Tuning a minibinder against a Streptomyces peptidase inhibitor family I36 protein

Target, a Streptomyces peptidase inhibitor family I36 protein: MHDVKRRVPLLVGAALLVGGASIPAQAVDTAPHTVRVAKGQGKEACSWGVVCLYENADRNNGANAPMLLTNQNIPRLGKYAFDNKAGSVCNHTTRPVRVYERAGYKGPSETVKPAGCKNVRASFDDKASSLRFTS

Starting minibinder, 74 residues: QNLFASASSRTQFRFLQRLARNNRRFRRAFSEETLEELYEEQSDSHFRAMAQMFYQEFASEEDFLEFLEEEEEQ

Structure prediction before any mutation:
């Protein structure tokens, strides 16, 4: 018995429309491109498949607060009004992510391992301006 | 939908533990200890999403079938 359900595009498409992406790319199970800002708190607000930048330390554990979710490289966080805001990061992907102090993947950086969450170091707090997946 | 996705989260967790012990690429991502924490602290649906993502990256259905056969013998 093989996976024939991969091609029920209408049902899968409906689920992904909540995430802001259409699924008429019907032959694939790939995650759609995701870059969005929301309010959230804790690790569970960071769905698997994306990296999350939280405005506050400890993944916004004090209150529901701004966060950015992405499965894309972001050369300029300012495009999403999230420049110089990150205090903590969760990497819910299978690849390392590197967060940089300057736009264009430049300047001092922080690396976050797959499945890892961390507070950025104090000197980097509120300084992130770009990020990209490495490897 | 694949066989791994149909398994219980406990079975998915046990298989991922086997990967953490036996697969160097997987171990570079995270350790068995980290996996245990993730299993305990996440809701079932969140854990299953994680498990599916790592399964697709690091394993094959053949690996999972072999694991299931070994589990039945114990």
């Amino acid at each position: 018995m093989h996976d024939v359900k991969r091609r029920v595009p209408l049902l899968v498409g409906a689920a992904l429309l909540v995430g802001g992406a259409s699924i008429p790319a019907q032959a694939v199970d790939t995650a759609p491109h995701t870059v969005r800002v929301a309010k959230g708190q804790g690790k569970e607000a960071c769905s698997w498949g994306v990296v999350c930048l939280y405005e506050n330390a400890d993944r916004n554990n004090g209150a529901n607060a701004p966060m950015l979710l992405t499965n894309q490289n972001i050369p300029r966080l300012g495009k999403y009004a999230f420049d110089n805001k990150a205090g903590s990061v969760c990497n819910h992907t299978t690849r390392p992510v590197r967060v940089y102090e300057r736009a264009g993947y430049k300047g001092p950086s922080e690396t976050v391992k797959p499945a890892g969450c961390k507070n950025v170091r104090a000197s980097f707090d509120d300084k992130a301006s770009s990020l990209r997946f490495t490897s | 939908q694949n066989l791994f996705a149909s398994a219980s989260s406990r079975t998915q967790f046990r298989f991922l533990q086997r990967l953490a012990r036996n697969n160097r690429r997987f171990r570079r991502a995270f350790s068995e200890e980290t996996l245990e924490e993730l299993y305990e602290e996440q809701s079932d649906s969140h854990f299953r999403a994680m498990a599916q993502m790592f399964y697709q990256e690091f394993a094959s259905e053949e690996d999972f079938l072999e694991f299931l056969e070994e589990e039945e013998e114990q």

The site includes the target's helical K43 and E44, loop residues W48, T93, T94 and P114, and A115 on a strand. The binder meets it mainly with helices 3 and 4 and the loop between them. Every structure and binding outcome here is a computer prediction, not a measurement. Each variant changes the binder and is compared with the parent, the best design so far.

Q: The binder's H46 rests against the target's E44 and W48 and hydrogen-bonds to W48, while its E57 leans on the target's T94. What do H46F and E57Q do?

A: Computed binding goes down sharply, and the model cannot place the variant reliably. Phenylalanine keeps a ring but lacks histidine's hydrogen-bonding nitrogens, which may matter, though E57Q could also contribute.

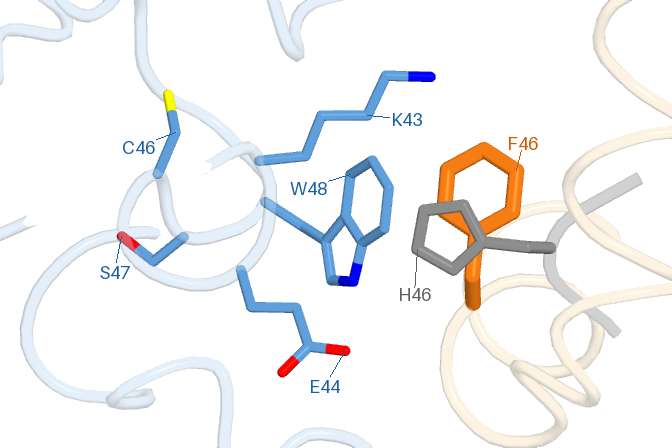
H46F near the target's E44, C46 and W48, with the old side chain gray, the new one orange and target residues blue. The close-ups each come from a single predicted structure, whose polar contacts are dashed; a bond that most other predictions lack is treated as absent in the text.

Q: What about A49Q and M53V in helix 4? A49 only grazes the target's W48, and M53 lies against its W48, T93 and T94.

A: This pair is predicted to boost binding and becomes the parent. Q49 reaches the target's S47 and W48 and hydrogen-bonds to the W48 backbone, while the shorter V53 keeps only W48. The binder's H46 also gains a hydrogen bond to the target's C46 backbone. The added polar contacts plausibly outweigh the lost packing.

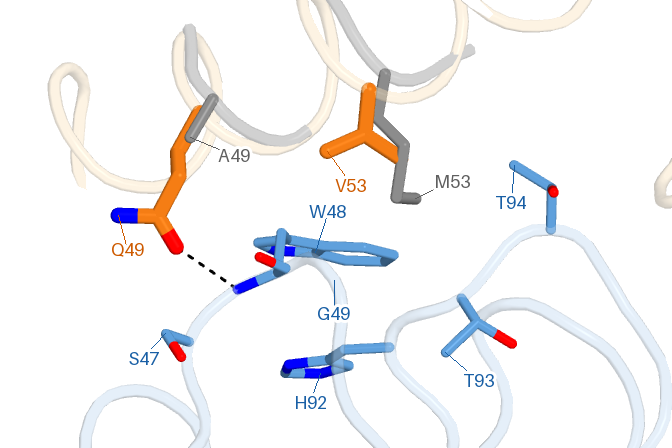
A49Q and M53V beside the target's S47, W48, T93 and T94.

Q: The binder's Q56 has no lasting hold on the target, and E57 sits against the target's T94. How do Q56A and E57G fare?

A: Predicted affinity is lower, so the parent stays. The binder shifts, A56 brushes the target's D29, and G57 loses T94. Glycine has no side chain to offer and tends to destabilize helices, either of which could be costly.

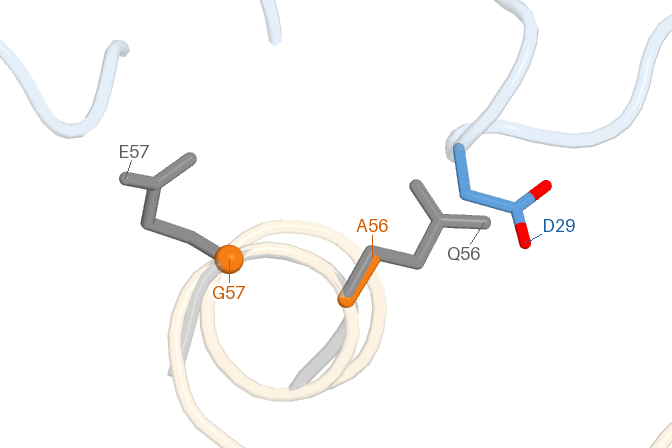
Q56A and E57G in an overlay with the target's D29.

Q: What if E57G comes with H46Q? E57 touches the target's T94, while H46 contacts its E44 and hydrogen-bonds to W48 and the C46 backbone.

A: The variant comes out far behind in the prediction. G57 again loses its contact, Q46 only skims E44 and W48, and the binder's S43 stops hydrogen-bonding to the target's E44. Loosening both ends of helix 4 may explain the drop.

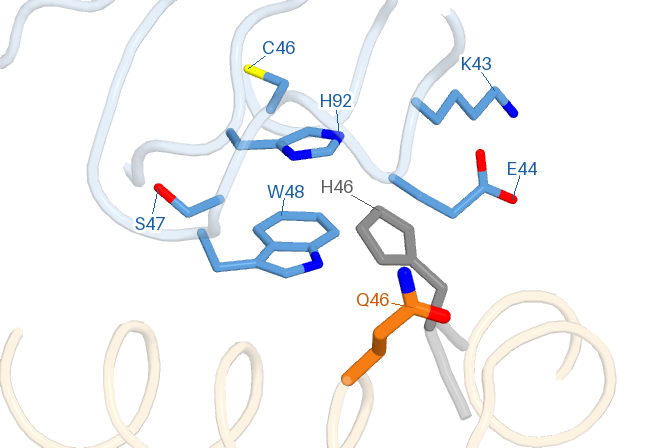
H46Q among the target's E44, C46 and W48.

Q: Neither N2, near the binder's N-terminus, nor T34, in helix 3, steadily engages the target. What follows from N2S and T34R?

A: Computed binding goes up, and both changes carry forward. S2 stays out of contact, but R34 hydrogen-bonds to the target's A115 backbone. That bond is the likeliest source of the gain, even though it brings a positive charge close to the target's positive K43.

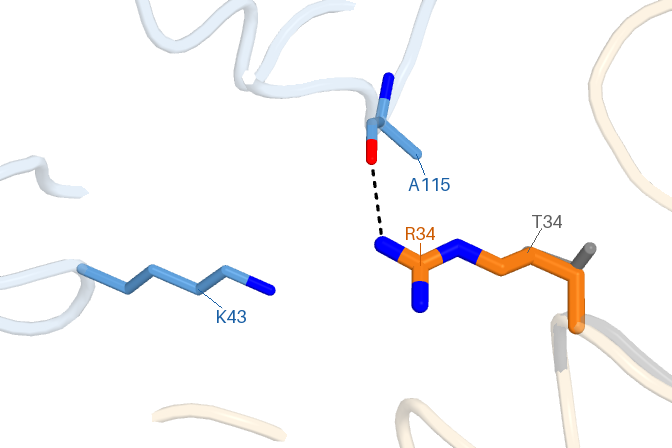
T34R in an overlay with the target's K43 and A115.

Q: In helix 4, the binder's D44 has no regular target partner and E57 meets the target's T94. What happens with D44K and E57D?

A: They are expected to reduce affinity greatly. The binder repositions, K44 finds no partner, and D57 hardly reaches T94. Aspartate keeps glutamate's charge but is a carbon shorter, so reach may matter here, although the charge reversal at 44 cannot be ruled out.

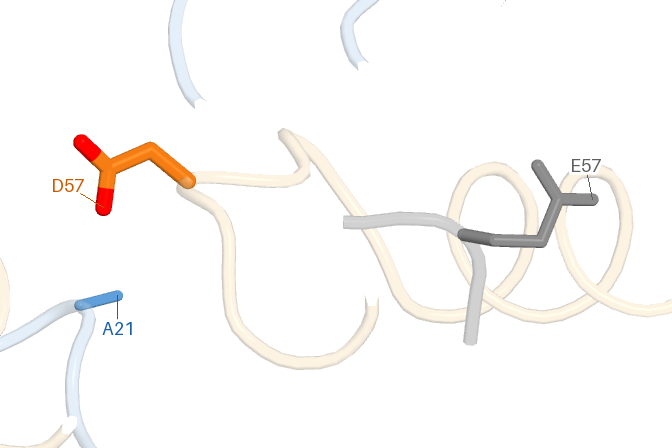
E57D in an overlay with the target's A21.

Q: The binder's H46 hydrogen-bonds to the target's W48 and C46 backbone, and Q49 to the W48 backbone. Where do H46L and Q49R lead?

A: Predicted affinity is far lower, with no dependable bound arrangement. Leucine's side chain cannot hydrogen-bond, and arginine is longer than glutamine and charged. Either could upset the fit around W48.

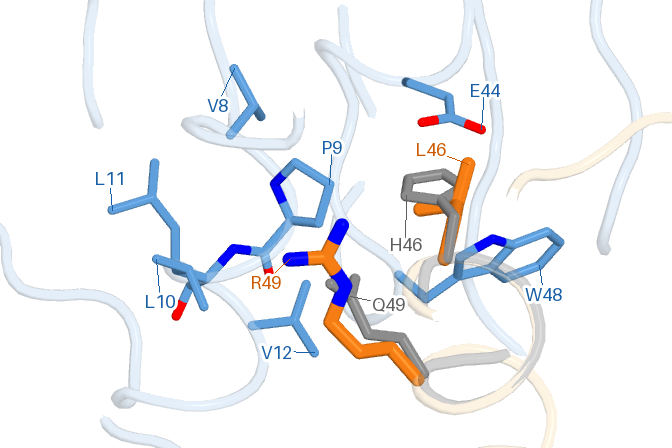
H46L and Q49R in an overlay with the target's V8 to V12, E44 and W48.

Q: In helix 3, R34 bonds to the target's A115 backbone and E41 forms a salt bridge with its K43. What is the effect of R34F and E41P?

A: Computed binding falls steeply, and the model settles on no trustworthy placement. Phenylalanine cannot supply arginine's hydrogen bond, while proline removes the negative charge and can distort a helix. Their effects cannot be separated here.

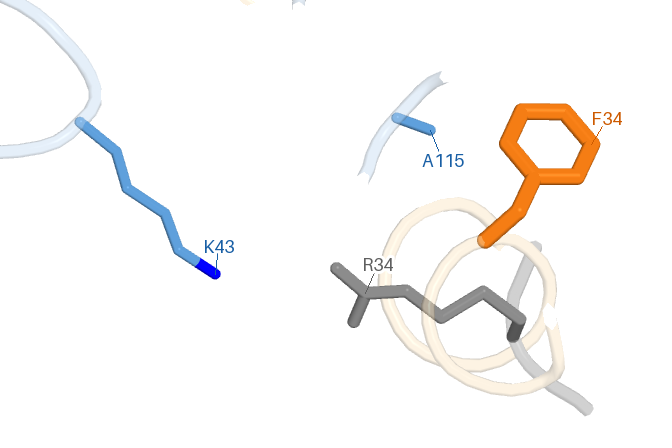
R34F in an overlay with the target's K43 and A115.

Q: The binder's S6 sits in a loop without a steady target contact, and A29, in helix 2, nestles against the target's P114. How do S6Q and A29R compare with the parent?

A: The variant comes out ahead in the prediction and takes over as parent. Q6 remains unengaged, while R29 hydrogen-bonds to the target's T94 backbone and to S135. Arginine's length and polar tip probably let it use partners that alanine cannot.

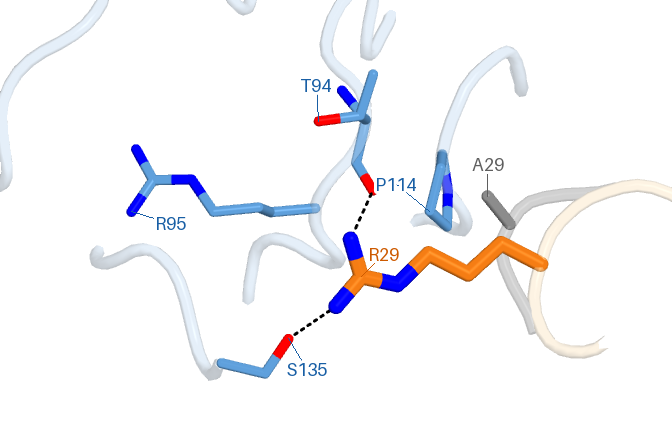
A29R beside the target's T94, R95, P114 and S135.

Q: What comes of H46Q with D63E? H46 contacts the target's E44, C46 and W48, while D63, in helix 5, has no consistent contact.

A: The pair is predicted to diminish binding severely. The binder moves, Q46 only brushes the target's K43, E44 and W48, and E63 makes no lasting contact. The binder's S43 loses its bonds to E44, and R29 its bond to the target's S135, suggesting a disturbance that spreads across the interface.

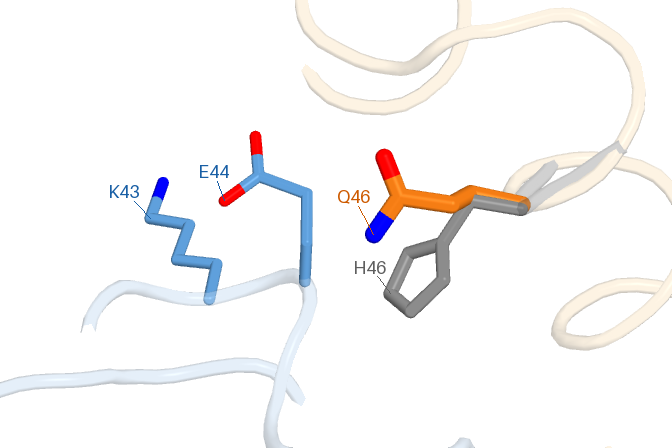
H46Q in an overlay with the target's K43 and E44.

Q: And H46Q with Q56A? H46 has the same contacts with the target's E44, C46 and W48, and Q56 has no steady ones.

A: Predicted affinity is about unchanged, and the parent is kept. Yet the binder shifts, Q46 merely grazes E44 and W48, A56 is unengaged, and the binder's S43 again lets go of E44. The contacts do not explain this result, which shows that H46Q is not always costly in the model.

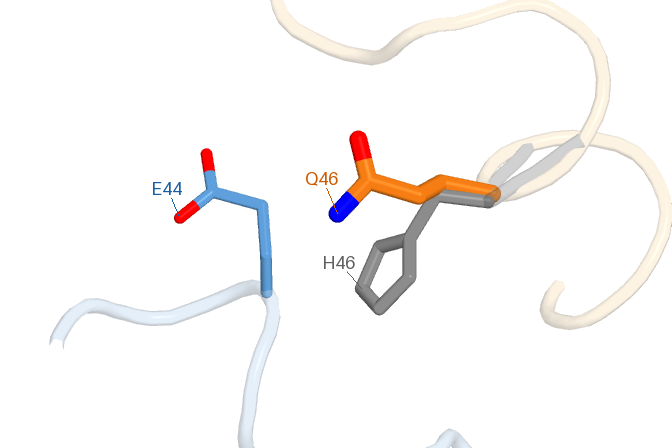
H46Q in an overlay with the target's E44.

Q: R29 bonds to the target's T94 backbone and S135, and H46 to its C46 backbone and W48. What do R29A and H46Q do together?

A: Computed binding drops a long way. In a shifted arrangement, A29 returns to the target's P114 and Q46 lies against its E44. The binder's F30 loses P114, and S43 its bonds to E44. Giving up polar contacts in separate parts of the site is a plausible cause.

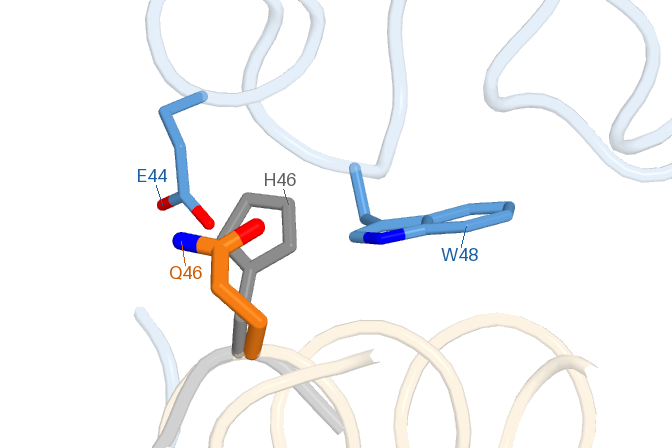
H46Q in an overlay with the target's E44 and W48.

Q: The binder's loop residue Q42, like H46, lies against the target's W48 and hydrogen-bonds to it. How does Q42L with H46Q turn out?

A: It finishes far behind in the prediction. L42 still touches W48 and Q46 hydrogen-bonds to it, but the binder shifts. Its S43 loses the bonds to the target's E44, and Q49 the bond to the W48 backbone. Nonpolar contact at 42 apparently cannot make up for the thinner polar network.

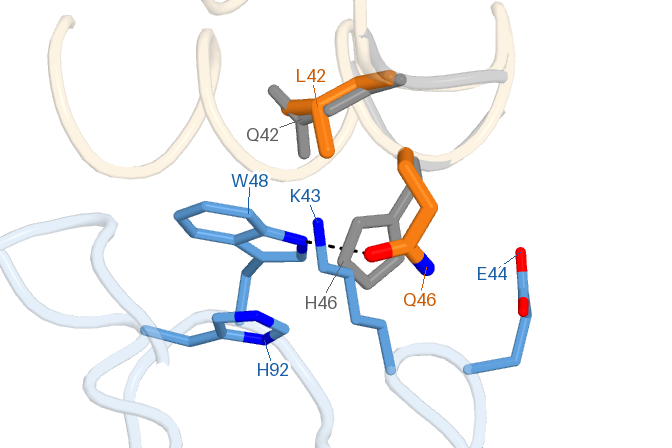
Q42L and H46Q in an overlay with the target's K43, E44, W48 and H92.

Q: The binder's Q6 has no settled target contact, and V53 sits against the target's W48. What about Q6Y and V53T?

A: These changes are expected to reduce affinity markedly, and no reliable complex emerges. Threonine resembles valine in shape but swaps a methyl for a hydroxyl, which may suit the tryptophan's surface poorly. An effect of Y6 is also possible.

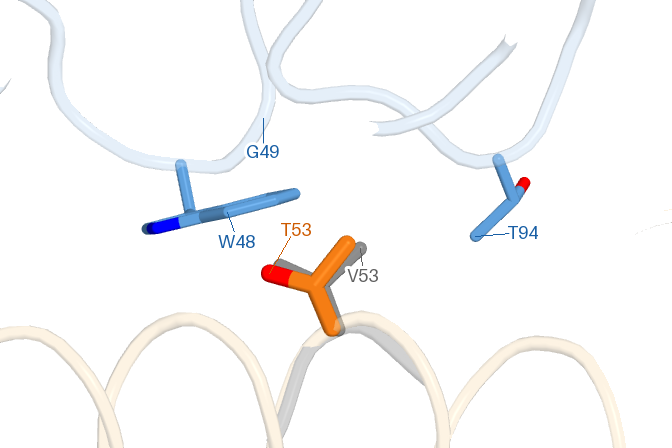
V53T in an overlay with the target's W48, G49 and T94.

Q: The binder's F30 covers the target's P114 and A115, and M50 presses against its W48. What results from F30I and M50L?

A: Predicted affinity is much lower. I30 keeps only A115, L50 still meets W48, and the binder shifts. Its R29 picks up P114 and E57 hydrogen-bonds to the target's T94, but L38 leaves A115, S43 loses its backbone bond to the target's E44, and H46 its bond to the target's C46. Shape seems to matter even among hydrophobic side chains.

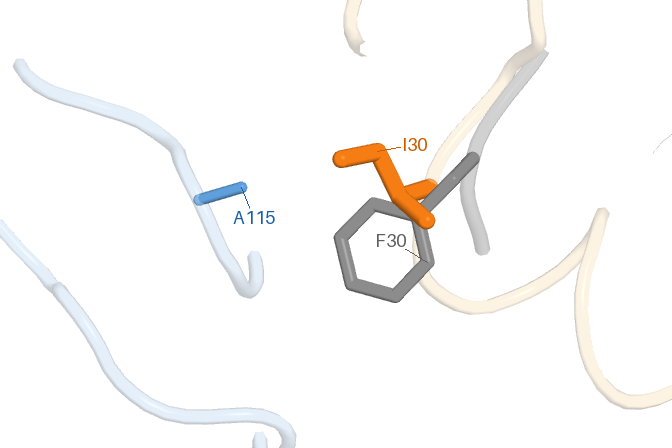
F30I in an overlay with the target's A115.

Q: The binder's S43 hydrogen-bonds to the target's E44 through backbone and side chain, and F58 rests on the target's T94. What do S43N and F58Y bring?

A: Computed binding goes down heavily. Y58 keeps T94, but N43 disengages and the binder's H46 loses its bond to the target's C46 backbone. Asparagine may fit this loop poorly, though other variants suggest that losing the E44 bonds need not be decisive by itself.

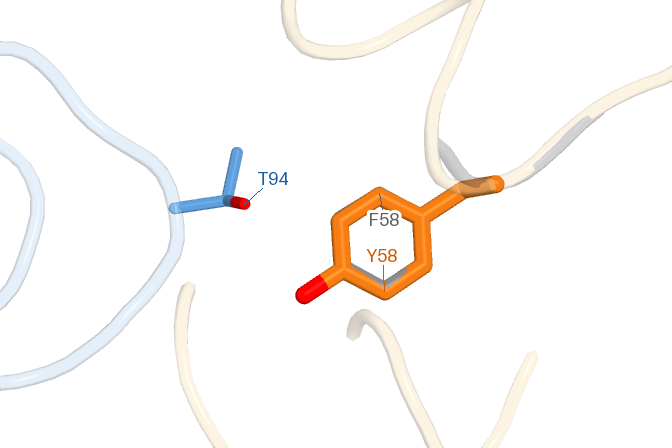
F58Y in an overlay with the target's T94.

The best design carries N2S, S6Q, A29R, T34R, A49Q and M53V. Its predicted binding is far better than the start's, with a confidently modelled interface.

Final minibinder: QSLFAQASSRTQFRFLQRLARNNRRFRRRFSEERLEELYEEQSDSHFRQMAQVFYQEFASEEDFLEFLEEEEEQ

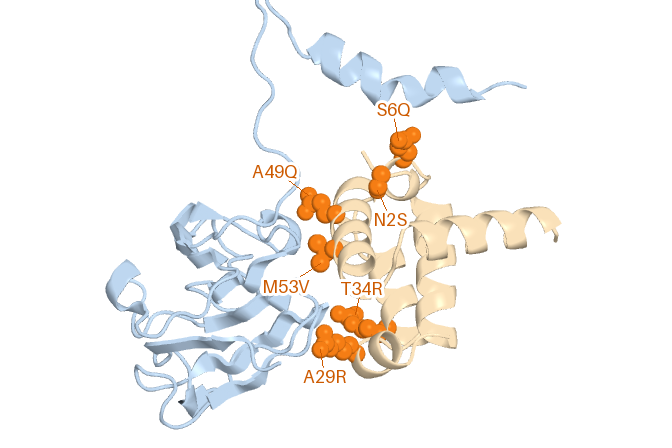
The whole final complex, with the target pale blue, the binder pale orange and side chains that differ from the start as orange spheres.

The predictions favor surrounding the target's W48 with nonpolar side chains at binder positions 50, 53 and 54, and hydrogen-bonding ones at Q42, H46 and Q49. Beside these, the binder's acidic E41 pairs with the target's K43, and its small, polar S43 with the target's E44. The binder's F54, E57 and F58 cover the target's T94, while F30 and L38 supply hydrophobic contact at its P114 and A115. Long hydrogen-bond donors suit the neighboring edge, with R29 reaching the target's T94 backbone and S135, and R34 its A115 backbone.

Every variant paired two changes, so single residues get only tentative credit. Still, the predictions argue against replacing H46, despite one neutral result, and against shortening E57, making 53 polar, putting proline at 41, or reshaping F30 and M50 together. They favor keeping the core around W48 and adding hydrogen bonds to the target's exposed backbone.